The target is FaeI, a minor subunit of the K88 fimbriae of Escherichia coli.

Target sequence: WNTPGEDFSGELKLEGAVTSTRNPWVWKVGQGNESLEVKQSRGVRDGEQGIPVALPALTVLLGKTTLTTPAGREGLSPGVSYGKGAEGFSLEWTAPGMAKVTLPVTGDKNVRAGTFTFRMQAAGVLRHMQDGQPVYTGVYDDLNANGLPGESTAMKTSDIPGTLQTMFSGEGPSWLQTMTVSGYSGVSHFSDASLRQVEGVYGAQIVAGGGELHLNGAMPERWRVSLPVSIEYQ

Starting minibinder sequence: GEKRKVFVPKEDLEINKDGTIDPRNVEEYIEFFLSEEYGKIVEVRIKSVEFKPDGLIVEVEDLN

Predicted starting complex, target first:
């Protein structure tokens, strides 16, 4: 009750939870992804193992959530796929979190000149809150995508923190620096409505030193490879 | 919702300071583009993104 003759002033606060249907994932594609050019290697010696190419460690793809999602939901699960539409592309998970990637090589006059192979590491983490505590699981592909291996070839949980910390170079969420990863979840688990306060990361990086170029014929003056990247949210 | 693909040219992308592309900025661009085209407010959700050298091919679903 206000006093008669006094101005009434109060503050009406209209608050509600903003139910975010917005996609919380942000992505960084590696510098070579638009048209990955690899410098010409020395000397051409065919027939046995191909031409070595000294690749540095290069970012392929980084992803992180920038907002906490209150509960798991449809559209939160990122299916990462490499190589769509690239004839001669292959990706094979050969060790925990490690793939051998083969790309078609374009040479002079946009003519197919051979193949290029390299190794790639990839890992992801699902974070959610359980009983007031953060839980971190390693992520494996269960969406028929090729951006992560299946559970049996997923990066060892003990290796995930240091590997992702290196890939993100301090640009990750704060919990990336302190997390302990235990157990695994499929990528589809981001969409599990029972999860609370959902966050995640994904990283893929070229492993230094393992590039091999296989030419079909004469050495071109220039050669290049391109790695197609797509993300489908489920 | 209705599904459609929209091309977002590289020059129209907002790239964050850390080099990331925020899908929310992409959604806003597409919503503005479609709202201008249709003469009404259009809201969308991104279903997929394909990275191209000259931009993004983005599949969206209308929320209207």
């Amino acid at each position: 009750w206000n006093t008669p003759g006094e101005d009434f002033s109060g503050e009406l606060k209209l608050e509600g939870a903003v139910t975010s249907t917005r996609n919380p994932w942000v992505w960084k594609v590696g510098q070579g992804n638009e048209s990955l050019e690899v410098k010409q290697s020395r000397g051409v010696r065919d027939g046995e193992q191909g031409i070595p190419v000294a690749l540095p460690a290069l970012t392929v793809l980084l992803g992180k959530t920038t907002l906490t999602t209150p509960a798991g939901r449809e559209g939160l699960s990122p299916g990462v796929s490499y190589g769509k539409g690239a004839e001669g592309f292959s990706l094979e998970w050969t060790a925990p979190g490690m793939a051998k990637v083969t790309l078609p090589v374009t040479g002079d006059k946009n003519v197919r000149a051979g193949t290029f192979t390299f190794r790639m590491q990839a890992a992801g983490v699902l974070r959610h809150m359980q009983d007031g505590q953060p839980v971190y699981t390693g992520v494996y592909d269960d969406l028929n995508a090729n951006g992560l291996p299946g559970e049996s070839t997923a990066m060892k949980t003990s290796d995930i923190p240091g590997t992702l910390q290196t890939m993100f170079s301090g640009e990750g969420p704060s919990w990336l620096q302190t997390m302990t990863v235990s157990g695994y979840s499929g990528v589809s688990h981001f969409s599990d409505a029972s999860l609370r306060q959902v966050e995640g990361v994904y990283g893929a990086q070229i492993v230094a030193g393992g590039g091999e170029l296989h030419l079909n014929g004469a050495m071109p003056e220039r050669w290049r490879v391109s790695l197609p990247v797509s993300i489908e949210y489920q | 919702g209705e599904k459609r693909k929209v091309f977002v040219p590289k020059e129209d992308l907002e790239i964050n300071k850390d080099g990331t592309i925020d899908p929310r900025n992409v959604e806003e661009y597409i919503e503005f583009f479609l709202s201008e085209e249709y003469g009404k407010i259009v809201e969308v959700r991104i279903k997929s993104v394909e990275f191209k050298p000259d931009g993004l091919i983005v599949e969206v679903e209308d929320l209207n």

All structures and mutation effects were inferred from computational predictions rather than measured.

## Variant 1

With K10→Y, R24→E, F51→I and P53→A, predicted affinity sank below that of the starting design, the first incumbent. Binder position 24 traded contacts with target T66 and L67 for a salt bridge to target R22, while the smaller I51 no longer reached target I231. Binder positions 10 and 53 made no lasting contact. Binder I21 also lost its backbone hydrogen bond to target W27, suggesting disturbed strand pairing, although no single mutation could be blamed.

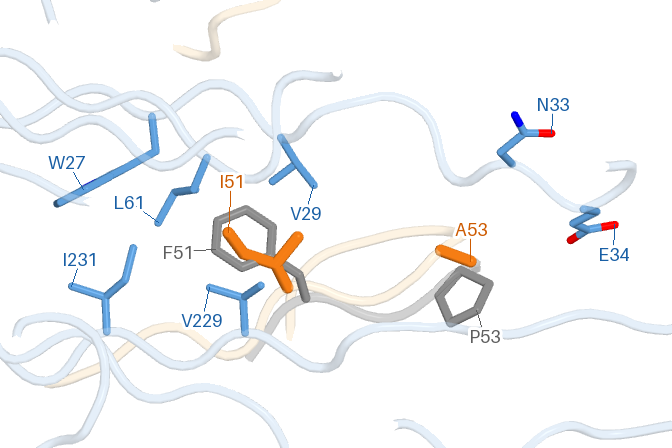
F51→I and P53→A near target V29, V229 and I231, with old side chains gray, new ones orange and target residues blue. Here and below, any dashes link polar atoms that lie close in one sampled model; the description keeps to bonds found in a majority of the models.

## Variant 2

The G19→D variant was predicted to bind about as well as the incumbent. Glycine had only grazed target W27 and K28, whereas aspartate rested against K28. Binder D18, however, lost its hydrogen bond to that lysine, perhaps cancelling any gain. The mutation was dropped.

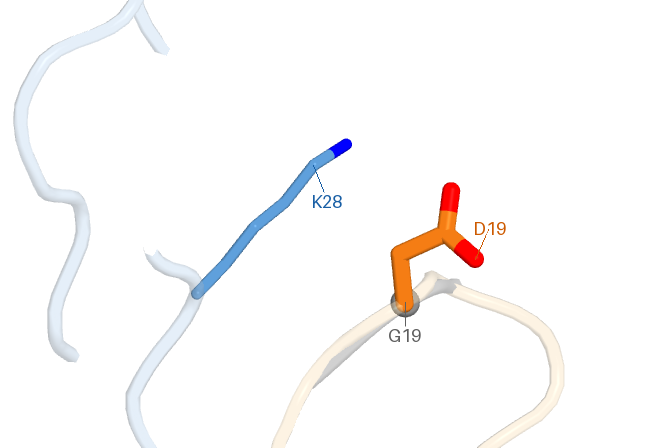
G19→D beside target K28.

## Variant 3

Once D22→M was made, the binder was expected to grip the target more tightly, and it became the incumbent. Both side chains lay against target V26, but a nonpolar methionine probably suited that valine better than a carboxylate, which is costly to shield from water. Elsewhere, binder E50 gained a salt bridge to target K84.

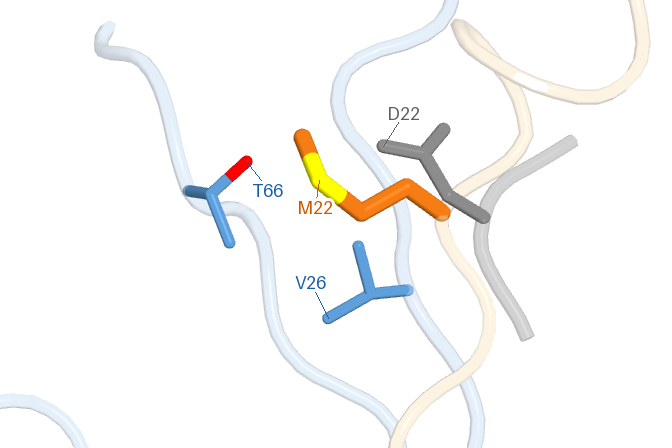
D22→M near target V26 and T66.

## Variant 4

Per the model, P23→M with E50→R greatly boosted affinity, and both were carried forward. Proline had touched target N23, W25 and V26. Methionine touched target N23, W25 and W27 and added a backbone hydrogen bond to W25, plausibly because it has the amide hydrogen that proline lacks. Binder position 50 exchanged its salt bridge to target K84 for contact with target S230. This variant alone could not divide the credit.

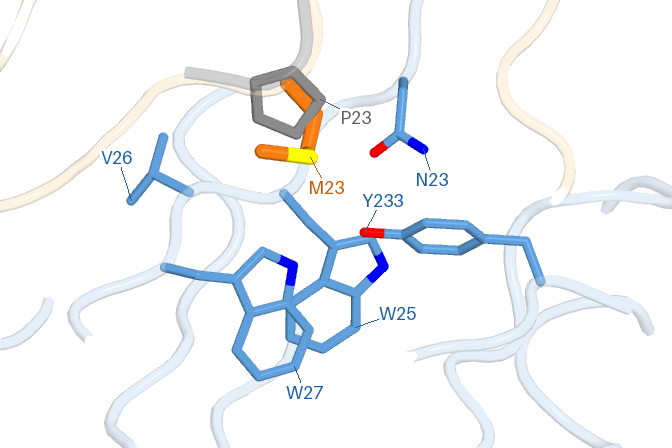
P23→M among target N23, W25, V26 and W27.

## Variant 5

Introduced together, K3→I, E14→I, M22→P and E36→K slightly improved predicted binding, giving a new incumbent. Of these binder positions, only 22 consistently met the target, where proline kept methionine's nonpolar contact with target V26. The contacts did not explain the small gain.

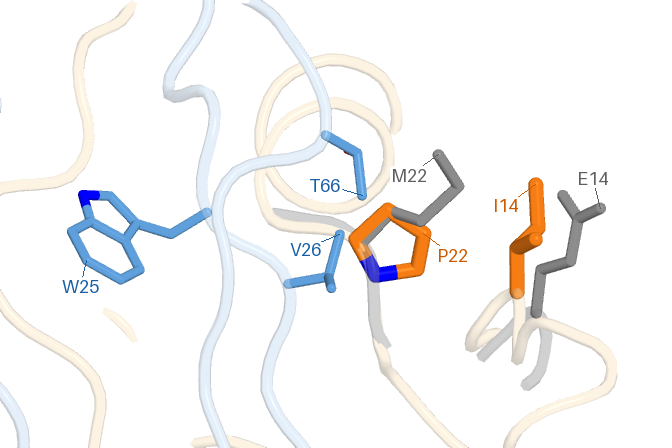
M22→P and E14→I, with target W25, V26 and T66.

## Variant 6

The R50→E variant's computed affinity stayed level with the incumbent's, so R50 remained. Arginine had only brushed the target, while glutamate restored the salt bridge to target K84 without evident benefit. Since this reversal cost nothing apparent, P23→M was probably responsible for the large gain in variant 4.

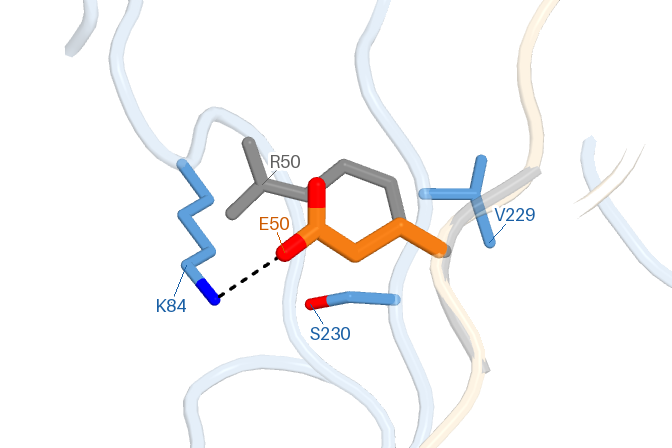
R50→E near target K84, V229 and S230.

## Variant 7

The variant combining P22→A, M23→G, R24→F and R50→E was a weaker predicted binder and was discarded. Binder A22 still touched target V26, and binder E50 paired with target K84. Binder F24 lost arginine's hydrogen bond to target T66 but gained contacts with target L67 and the N23 backbone. Binder G23 kept the backbone bond to target W25 while losing all of methionine's packing, a likely though unisolated cause of the decline.

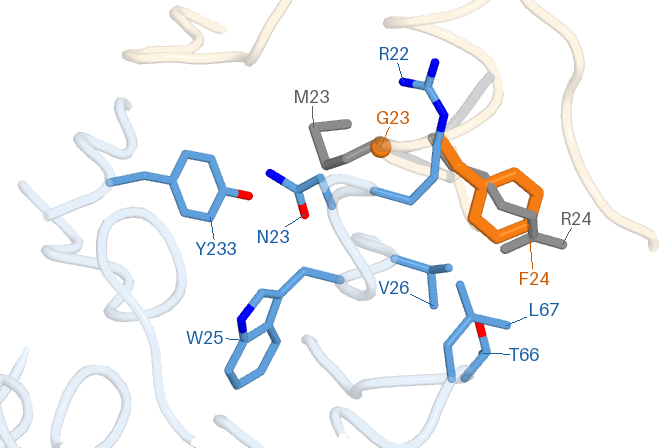
R24→F and M23→G near target R22, N23, W25 and L67.

## Variant 8

With Y38→L, the modelled binder held on about as tightly as the incumbent, which stayed in place. Neither side chain at this helix position made sustained contact with the target, which probably explained the indifference.

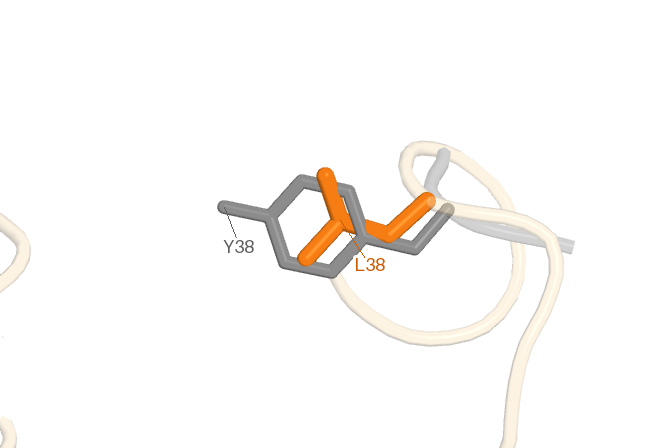
Y38→L, with no target residue close enough to draw.

## Variant 9

According to the model, V49→I left affinity essentially unaltered, and it was not adopted. Both residues formed a backbone hydrogen bond with target I231. Valine and isoleucine are both β-branched and comfortable in strands, so either could presumably support this pairing.

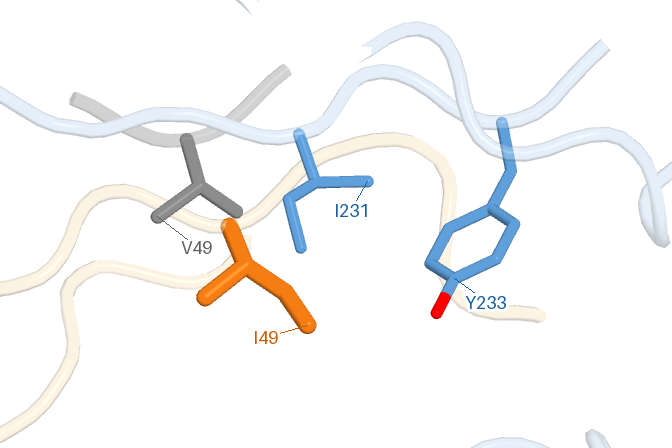
V49→I beside target I231 and Y233.

## Variant 10

Introducing P9→Y, R24→E, E27→L and R50→E had no clear effect on predicted binding, and the incumbent stood. Binder Y9, like the proline before it, had no stable contact. Binder L27 touched target T21 instead of R22 and N23, and the salt bridges from binder E27 and E31 to target R22 disappeared. New bridges from binder E24 to target R22 and from binder E50 to target K84 may have compensated.

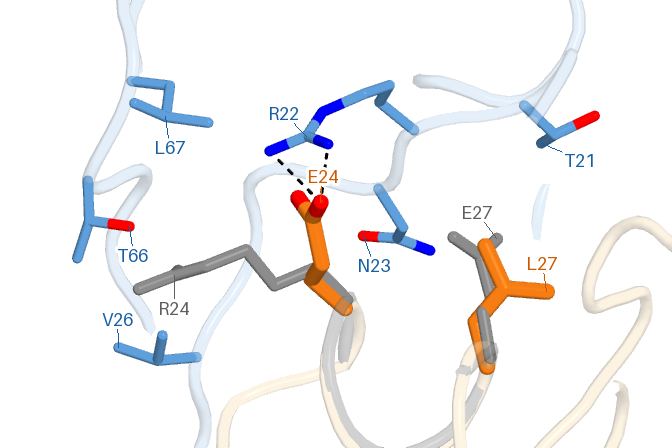
R24→E and E27→L near target T21, R22 and N23.

## Variant 11

The E27→R variant's predicted affinity fell below the incumbent's, so E27 was retained. Glutamate had formed a salt bridge with target R22 and a hydrogen bond to the backbone of target N23. Arginine bonded to the backbone of target T21 instead and put a positive charge beside R22, while binder R24 and E31 lost contacts of their own. Since leucine had been tolerated here amid other mutations, repulsion probably added to the cost of the missing bridge.

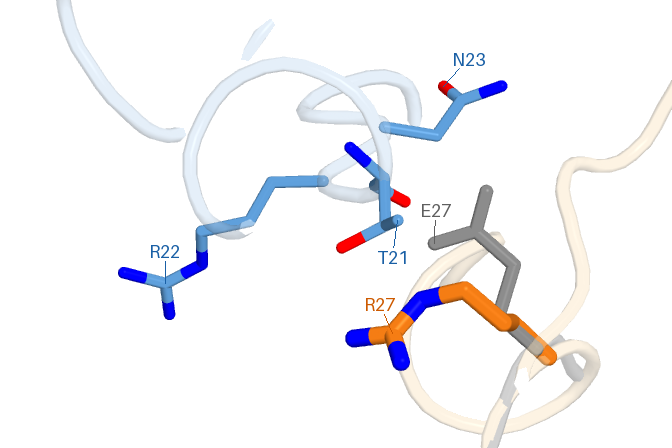
E27→R beside target T21, R22 and N23.

## Variant 12

Carrying D18→N, P22→D, R50→E and F51→I, this variant was computed to bind more weakly and was set aside. Binder N18 kept the hydrogen bond to target K28 but lost the salt bridge to target K64, and binder D22 returned a charge to the surface of target V26. Binder E50 paired with target K84, while binder I51 lost touch with target W27 and I231. Variant 3 made the aspartate a suspect, though the other losses may have contributed.

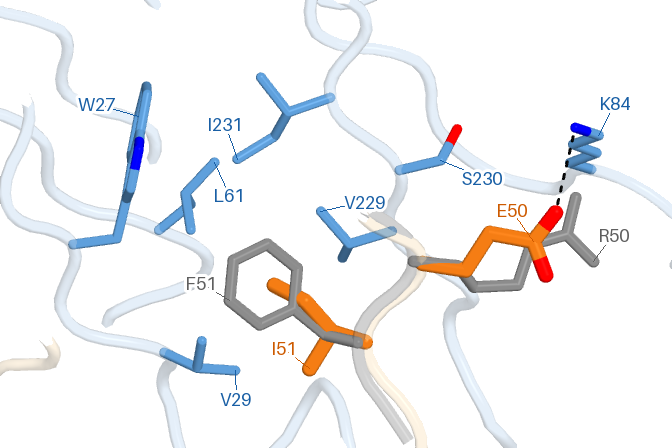
F51→I and R50→E near target W27, K84, V229 and I231.

## Variant 13

After D18→Y and V44→L, the binder was expected to grip more loosely, and neither mutation was kept. Binder position 44 only skimmed target R22 with either side chain. Tyrosine preserved the contacts with target K28 and E171 and removed a negative charge near the latter, but gave up the salt bridge to target K64. That loss, shared with variant 12, suggested that the bridge mattered.

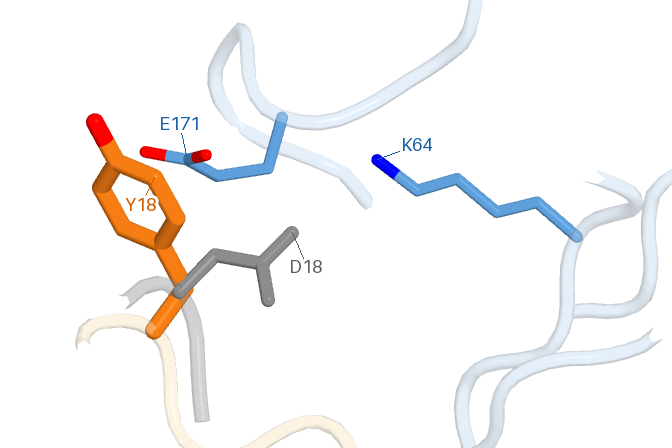
D18→Y near target K64 and E171.

## Variant 14

In the prediction, F51→I alone made little difference to affinity, so the incumbent remained. Isoleucine lost the ring's contacts with target W27 and I231, but still nestled against target V29 and V229 and kept the backbone bond to V229. A smaller hydrophobic residue apparently sufficed, making this mutation an unlikely sole cause of the declines in variants 1 and 12.

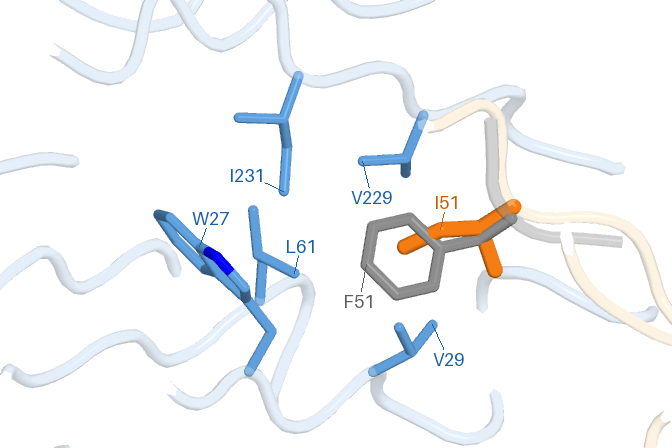
F51→I among target W27, V29, V229 and I231.

## Variant 15

Together, P22→D, M23→L, Y38→L and F51→I impaired predicted binding and were rejected. Binder L23 kept methionine's contacts and also reached target Y233. Binder L38 stayed off the interface and I51 again lost target W27 and I231, but each had been neutral alone. Suspicion therefore fell on binder D22 against target V26, although a cost from L23 or from the combination could not be excluded.

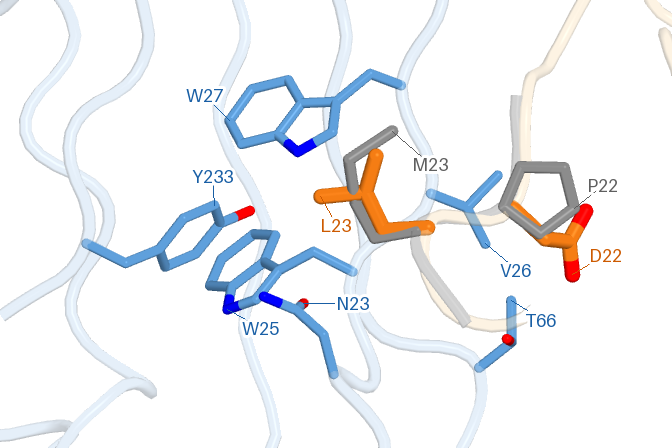
M23→L and P22→D near target W25, V26, W27 and Y233.

## The design and its lessons

The best design overall was variant 5, predicted to bind far better than the start. It carried K3→I, E14→I, D22→P, P23→M, E36→K and E50→R.

Final sequence: GEIRKVFVPKEDLIINKDGTIPMRNVEEYIEFFLSKEYGKIVEVRIKSVRFKPDGLIVEVEDLN

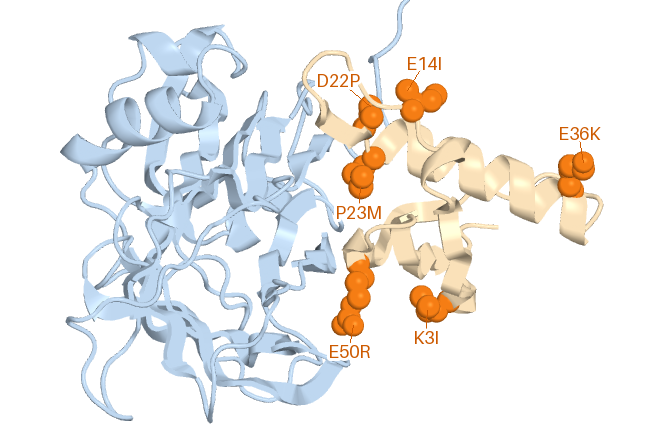
The final complex, with the target pale blue, the binder pale orange and side chains that differ from the start as orange spheres.

The predictions favored a binder that paired its backbone with two target strands: binder positions 21 and 23 with target W27 and W25, and binder positions 47, 49 and 51 with target Y233, I231 and V229. On that framework, they preferred a nonpolar residue at binder position 22 and, at 23, a backbone amide hydrogen with a substantial hydrophobic side chain such as methionine. Binder position 49 accepted valine or isoleucine, 50 accepted either charge, and 51 accepted phenylalanine or isoleucine.

Around the strands, the favored design set binder E27, E28 and E31 against target R22, and binder D18 against target K64. The clearest choices to avoid in the binder were aspartate at 22 and arginine at 27. On the less direct evidence of combined mutations, the predictions also disfavored proline or glycine at 23 and losing the negative charge at 18.